# Shaping a minibinder against a spider prokineticin domain

The target is a prokineticin domain-containing protein from the orb-weaver family, Araneidae: MKYFLVLVLCLFLVKEGTAKCCDGPEDCGPGECCTSKGKYGWCEKFSEKDEECARGVLSSGLYPNRCPCVEGFECKPTKEYYYKGLAIPTDYKCVN

We start from this 64-residue helical minibinder: PSHRIRKLLQYVEENPSYPSYDYDRFEYAVQQLPEEVLEELIEDSSTEEEAIEAIFNLHEEVFG

Computed backbone of the complex, before any changes:
């Protein structure tokens, strides 16, 4: 694994950008969550109306791909995918 | 989750040397798929490895 390149990228982004690397929710500010987009955590703002959202948290304390919704909105599916006649809810977005 | 789904989560956790077995990735796939769909994939599989691969494959197809 080439951890050096990953570490360098995280340091640059944290120093100059709006996104922060995180290992858990305590590494992020108010109104933010720690999202997992694979191997790394990134602090992101809670999802707003019509934005994609996470329906739940992983056992690691990280949210997969997106944050939960801001207060006043619920993360609900907007589409379905059918597998052998079974519905799989998809396209979760913040709605009120 | 059902007993069979919990056993697969445990299997992935206990076998981290497999290159594709990331517990967080598998836990995410299990969370995104309805229990009925997961049970169907398990029932159609002969081994734990086959079931895990089927779950990963469907999750990738549906959620990208």
């Amino acid at each position: 694994m080439k951890y050096f390149l990953v570490l360098v990228l995280c340091l640059f982004l944290v120093k100059e950008g709006t996104a922060k690397c995180c290992d858990g929710p305590e590494d992020c500010g108010p109104g933010e969550c720690c999202t997992s987009k694979g191997k790394y955590g990134w602090c992101e703002k809670f999802s707003e109306k019509d934005e994609e959202c996470a329906r739940g948290v992983l056992s690691s304390g990280l949210y997969p791909n997106r944050c939960p919704c801001v207060e006043g909105f619920e993360c609900k599916p907007t589409k379905e995918y059918y597998y052998k006649g079974l519905a799989i809810p998809t396209d979760y977005k913040c709605v009120n | 989750p059902s007993h069979r789904i919990r056993k697969l989560l445990q299997y992935v956790e206990e076998n981290p040397s497999y290159p594709s077995y990331d517990y967080d990735r598998f836990e995410y796939a299990v969370q995104q798929l309805p229990e009925e769909v997961l049970e169907e994939l398990i029932e159609d599989s002969s081994t734990e490895e086959e079931a895990i691969e089927a779950i990963f494959n469907l999750h990738e197809e549906v959620f990208g």

Nothing here is measured in a laboratory: every structure and every effect on binding is a computational prediction.

Let's look at the site. On one side, the target's strands present Y81, Y83, L86, I88, P89 and T90, a largely hydrophobic surface with the positive K84 on a loop beside it. The binder covers this with helices 3 and 4 and the loop leading into helix 3. On the other side, the binder's helix 2 lies along a target loop that includes R55, V57, L58, S59 and P64. Both chains have an L58, so we will keep track of whose is whose.

Every swap is made in the binder, and each variant is compared with the parent, meaning the best design so far.

## 1. Y23E/E27D

Our first variant, Y23E/E27D in helix 2, is predicted to be deleterious. In the parent, the binder's E27 packs against the target's L58 and S59 and hydrogen-bonds to S59, including its backbone. D27 keeps the charge but holds no steady contact, which suggests that a side chain shorter by one methylene cannot reach. The binder also loses Y23's faint touch on S59, so we cannot fully separate the swaps.

There is some rearrangement: binder D24 now hydrogen-bonds to S59, and binder Y28 leans on target L58. It apparently does not compensate, and we keep the starting design.

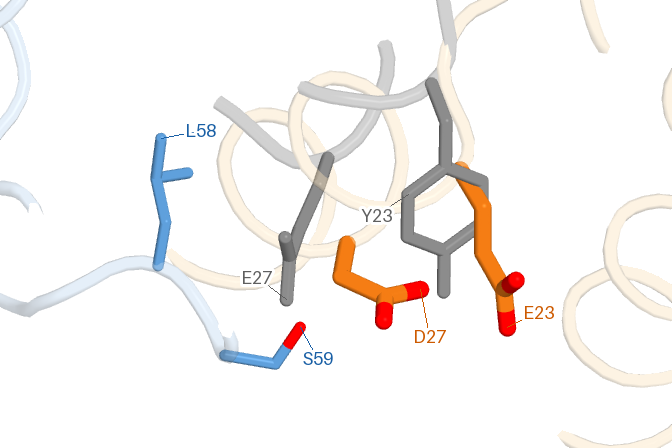
E27D and Y23E beside target L58 and S59, with old side chains in gray, new ones in orange and target residues in blue. Throughout, dashed lines are the polar contacts of just the one model drawn; the text follows the consensus of the predictions, so the two can differ.

## 2. E36T/E61T/F63Y

E36T in helix 3, together with E61T/F63Y in helix 4, underperforms in silico. The binder's E61 lies against target Y81 and hydrogen-bonds to it, whereas the short T61 only grazes it. T36 likewise draws back from target L86. Y63 preserves the phenylalanine's packing on target I88 and T90, and adds a hydrogen bond to the backbone of P89. The threonines are therefore the likelier cost, though neither is tested alone. The parent stays.

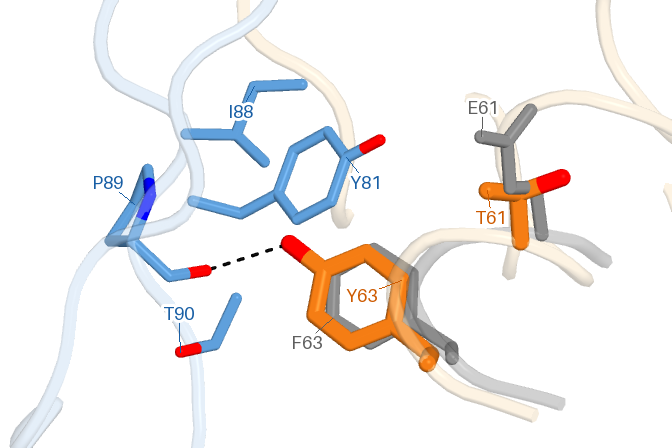
F63Y and E61T with target Y81, I88, P89 and T90.

## 3. Q32N/D44E

Next comes Q32N/D44E, which is expected to enhance affinity. The binder's D44, in helix 3, already forms a salt bridge with target K84. E44 keeps that bridge and also hydrogen-bonds to target Y83, plausibly thanks to its extra reach. At the end of helix 2, Q32 only brushes target R55 and I88, and N32 does much the same, with a light touch on P89 as well.

The contacts point toward E44, but the result belongs to the pair. Both swaps go forward into the new parent.

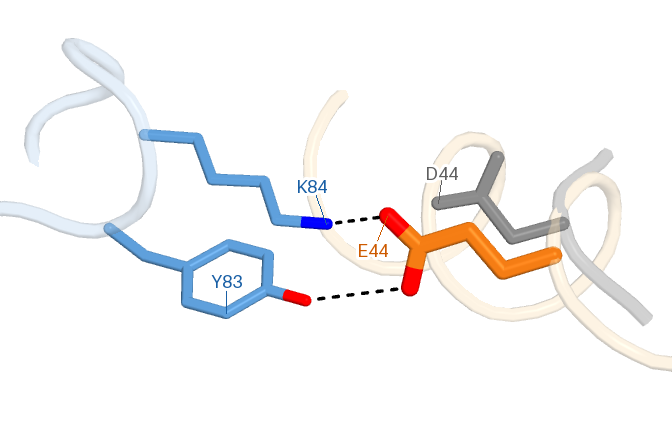
D44E next to target Y83 and K84.

## 4. I5V/Y28E/G64Q

The combination I5V/Y28E/G64Q is predicted to be beneficial. The binder's Y28, in helix 2, rests on target P64. E28 still rests there and adds a hydrogen bond to target N65. Glutamate can do both jobs, since its methylenes offer a packing surface while its carboxylate accepts hydrogen bonds.

Binder positions 5, in helix 1, and 64, at the C-terminus, make no steady target contact before or after. E28 offers the most visible explanation, though indirect effects from the others remain possible. We carry all three forward.

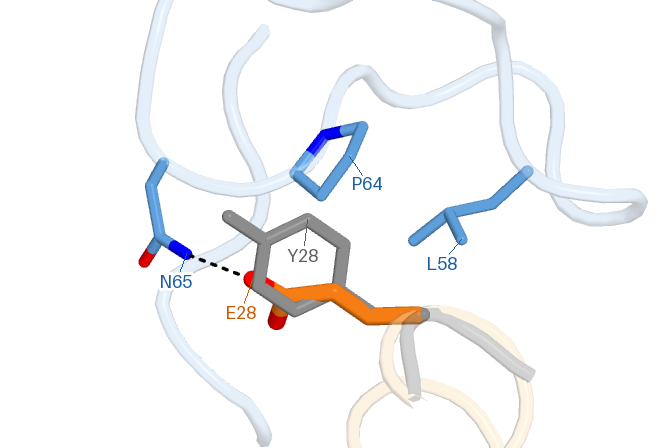
Y28E with target L58, P64 and N65.

## 5. E27N/E40A/E44I

With E27N/E40A/E44I, the change is predicted to be severely damaging. No reliable binding pose emerges, so we can reason only from what is removed. The binder's E27 holds the target's L58 and S59, E44 ties down Y83 and K84, and E40 by now sits only loosely near those last two.

Asparagine is shorter than glutamate and uncharged, and isoleucine's side chain can form neither a salt bridge nor a hydrogen bond. Losing polar anchors on both sides of the site may be too much. We return to the parent.

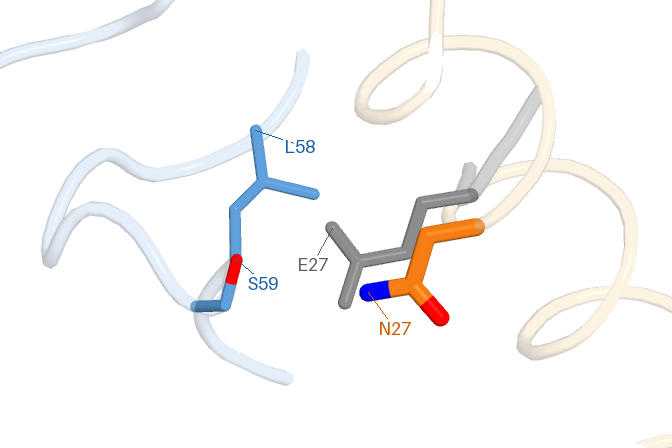
E27N shown with target L58 and S59.

## 6. E61M/V62I/F63L

Three neighboring swaps in helix 4, E61M/V62I/F63L, are expected to reduce affinity. M61 has length but no carboxylate, and it gives up the hydrogen bond to target Y81 along with most of the packing. L63 no longer holds target I88 and T90 as the aromatic ring does.

I62 keeps the valine's contacts with Y81 and I88 and extends to T90. Elsewhere, binder D24 settles against target S36, and binder L58 against Y81. The losses at 61 and 63 seem to outweigh these gains, and the parent is unchanged.

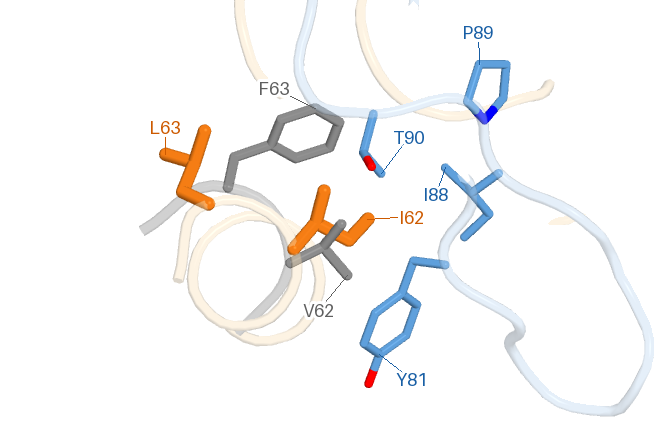
V62I and F63L with target Y81, I88, P89 and T90.

## 7. E36F/V62I

The pair E36F/V62I is predicted to be harmful. We might imagine a phenylalanine in helix 3 settling onto target L86, which E36 now only skims, but F36 finds no steady partner. I62 keeps target Y81 and lets go of I88.

The effects spread. Binder L33 loses target I88, binder V37 loses L86, and binder Q31 loses its backbone hydrogen bond with R55, although binder D24 gains packing on S36. Added bulk may be shifting how the binder sits. Neither swap is kept.

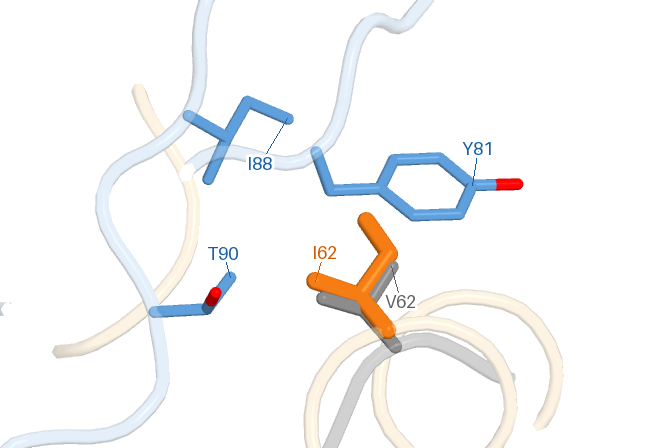
V62I beside target Y81, I88 and T90.

## 8. D24V/E27L/P34D

For D24V/E27L/P34D, we get a strongly deleterious prediction. The complex has no trustworthy pose, so there are no new contacts to read. In the parent, binder D24 hydrogen-bonds to target S36 and packs on target L58, while E27 hydrogen-bonds to S59. Valine and leucine side chains cannot replace those bonds.

Meanwhile, P34D puts a charge where the binder's loop fits against the nonpolar target residues I88 and P89. Any of these could matter, and we keep none.

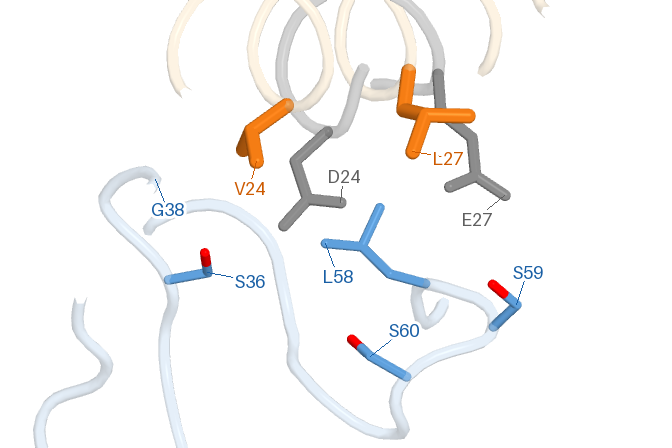
D24V and E27L with target S36, G38, L58, S59 and S60.

## 9. Y21S/A51S

Y21S/A51S is predicted to be neutral. Neither the binder's Y21, in the loop before helix 2, nor its A51, in helix 4, has a steady contact with the target. Afterward, S21 just brushes target G38 and S51 still has no partner. With so little changing at the interface, a tie makes sense, and the parent stands.

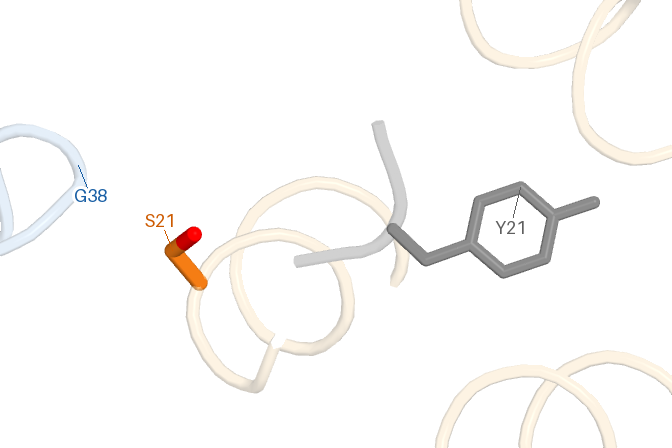
Y21S near target G38, with the old binder laid onto the new pose.

## 10. E36R/E60D

The variant E36R/E60D is predicted to be tolerated, with no clear gain or loss. R36 packs against target L86, presumably through its long aliphatic stem, where the glutamate makes only a glancing contact. Binder position 60, in helix 4, stays out of contact with either acid. So even a charge reversal can be accommodated at 36, but the added packing brings no evident reward. We stay with the parent.

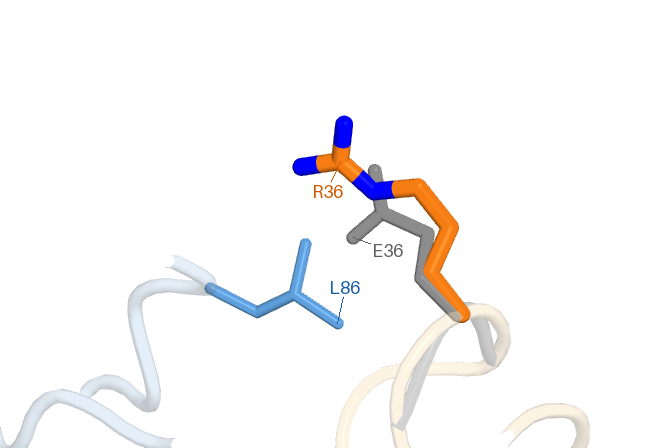
E36R alongside target L86.

## 11. S20A/E40V

S20A/E40V is predicted to be harmless, and about level with the parent. Binder position 20, in a loop, has no steady target contact either way. V40 skims target Y83 and K84 much as E40 does, and grazes L86. Binder E61 loses its packing on target Y81 but retains the hydrogen bond.

The acid at 40 thus looks dispensable here, perhaps because the binder's E44 already pairs with K84. The swaps are not carried forward.

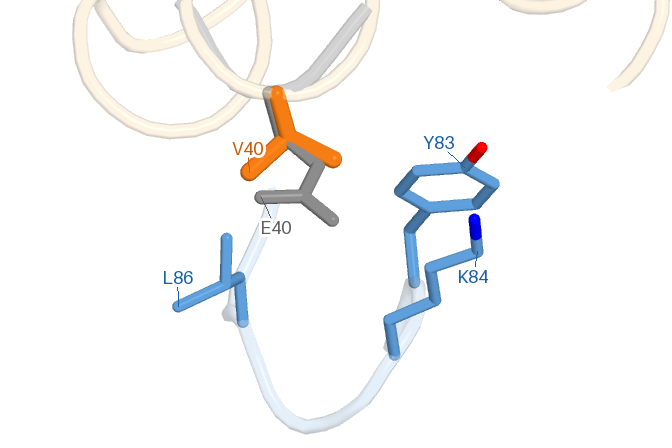
E40V with target Y83, K84 and L86.

## 12. E28K/P34N/F63D

E28K/P34N/F63D underperforms by a wide margin in silico. K28 still packs on target P64, but the hydrogen bond to N65 is gone. N34 hydrogen-bonds to the backbone of target A87, giving up proline's packing on I88 and P89. D63 leaves target I88 and T90 and makes only slight contact with N65, while binder V62 picks up T90.

Two nonpolar rings around I88 have become small polar groups, which probably leaves that hydrophobic patch poorly covered. The parent remains.

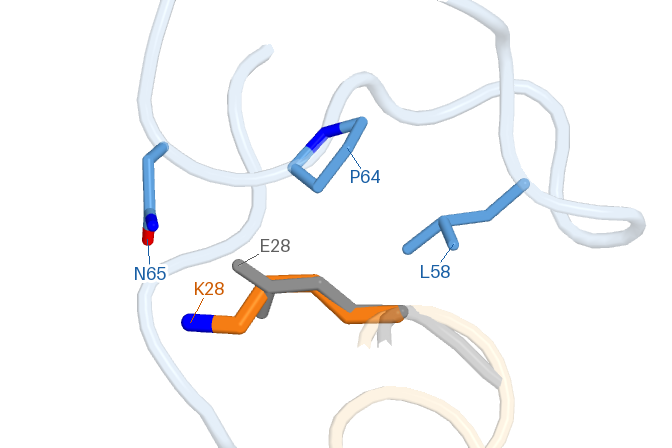
E28K with target L58, P64 and N65.

## 13. E27N/E28R

Back in helix 2, E27N/E28R is expected to reduce affinity sharply. Once again, no dependable pose is found. The swaps remove the binder glutamates that hydrogen-bond to target S59 and N65, and put a bulky positive group at 28.

This time the binder's E44 is intact, so changes in helix 2 are enough to unsettle the modelled complex. We cannot say which swap matters more, and both are discarded.

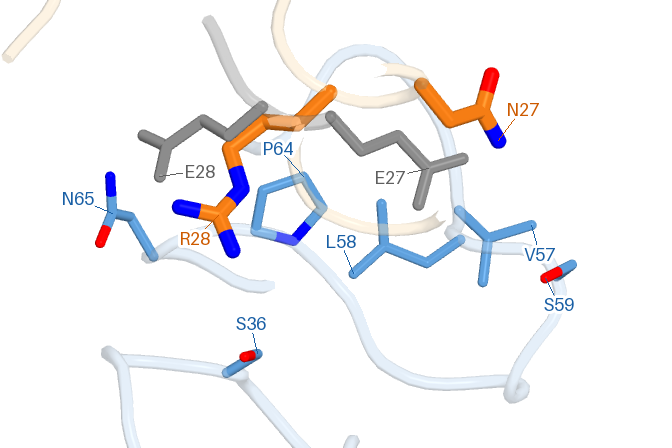
E28R and E27N with target S36, V57, L58, S59, P64 and N65.

## 14. D22Y/E36K/L58F

Now take D22Y/E36K/L58F, which is predicted to be damaging. Locally, it looks attractive: the binder's L58, in helix 4, packs on target Y83, and F58 spreads across Y81, Y83 and I88. K36 packs on target L86. Y22 loses the aspartate's contact with target G38, but binder Y21 moves onto G38 and K39.

However, binder L33, V37 and L41 lose their packing on target I88, L86 and Y83, respectively. One reading is that the larger ring displaces its neighbors from the strands. We keep the parent.

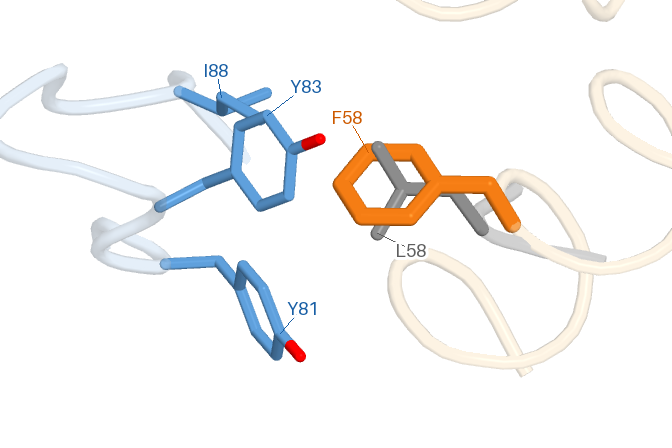
L58F against target Y81, Y83 and I88.

## 15. V37M/E61I

V37M/E61I is predicted to be deleterious. The binder's compact V37, in helix 3, fits among target Y83, L86 and I88. The longer M37 keeps Y83 and L86 but misses I88, and nearby binder L41 comes off Y83. Binder D24 gains packing on target S36.

I61 has only a light touch on target Y81 and no hydrogen bond to it. We saw the same with threonine and methionine, which suggests that this position needs both reach and an acceptor. The parent holds.

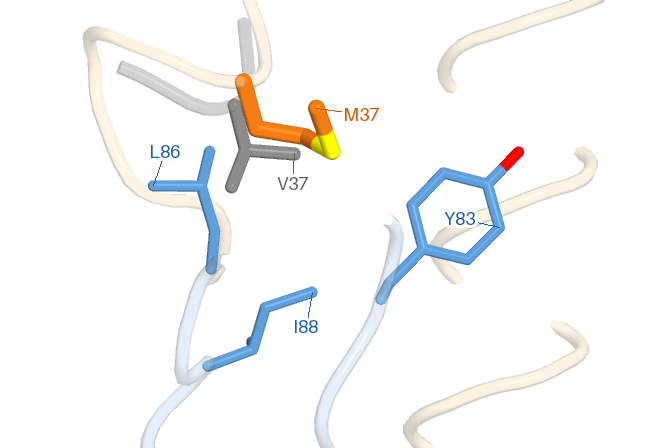
V37M among target Y83, L86 and I88.

## 16. D24Y/L58Y/V62I

The variant D24Y/L58Y/V62I is predicted to be very harmful. Y24 packs on target S60, abandoning the aspartate's hydrogen bond to S36 and its contact with target L58. The binder's Y58 packs on Y83, just as the leucine does, and I62 keeps target Y81 but loses I88.

Binder E61, though unchanged, loses both its hydrogen bond and its packing on Y81, while binder E40 gains packing on Y83. Crowding in helix 4, combined with the lost bond at 24, could account for the drop. These swaps are left behind.

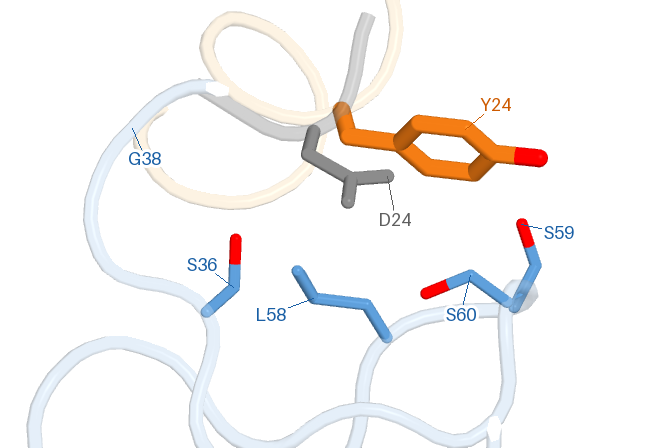
D24Y with target S36, G38, L58, S59 and S60.

## What this target wants from a binder

The best design overall is variant 4, which carries I5V/Y28E/Q32N/D44E/G64Q. It outperforms the starting design in silico, and its interface is modelled with confidence.

Here is its sequence: PSHRVRKLLQYVEENPSYPSYDYDRFEEAVQNLPEEVLEELIEESSTEEEAIEAIFNLHEEVFQ

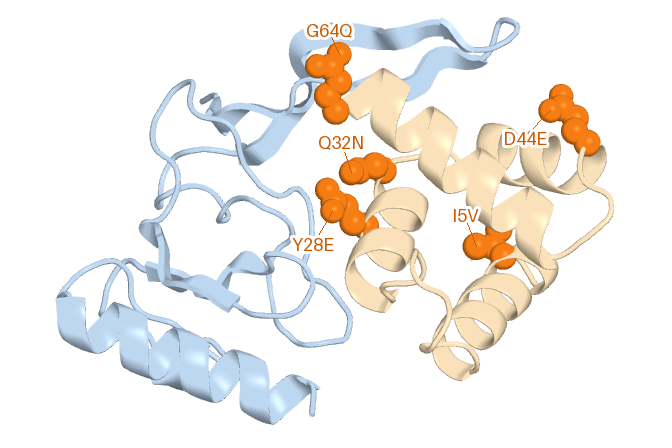
The whole final complex, with the target in pale blue, the binder in pale orange and side chains that differ from the start as orange spheres.

Since swaps always come in groups, our lessons about single positions are inferences. Along binder helix 2, the predictions favor acidic side chains with the reach to hydrogen-bond: D24 to target S36, E27 to S59 and E28 to N65. Binder Q31 adds backbone bonds with target R55 and V57. Every variant that replaces E27 underperforms, even with aspartate. Across the site, the predictions favor glutamate at binder 44, for target Y83 and K84, and at 61, for Y81.

Over the target's hydrophobic strands, they favor a close nonpolar fit from binder L33, P34, V37, L41, L58, V62 and F63. Variants that enlarge 37, 58 or 62 all fare worse, often losing contacts nearby. Binder positions 20, 21, 40, 51 and 60 accept the swaps tried, and 36 accepts arginine, though none of these brings a gain.

The predictions therefore favor keeping the polar anchors and the snug packing between them, while avoiding hydrophobic replacements for those anchors, positive charge at 28, small polar residues at 34 and 63, and extra bulk against the strands.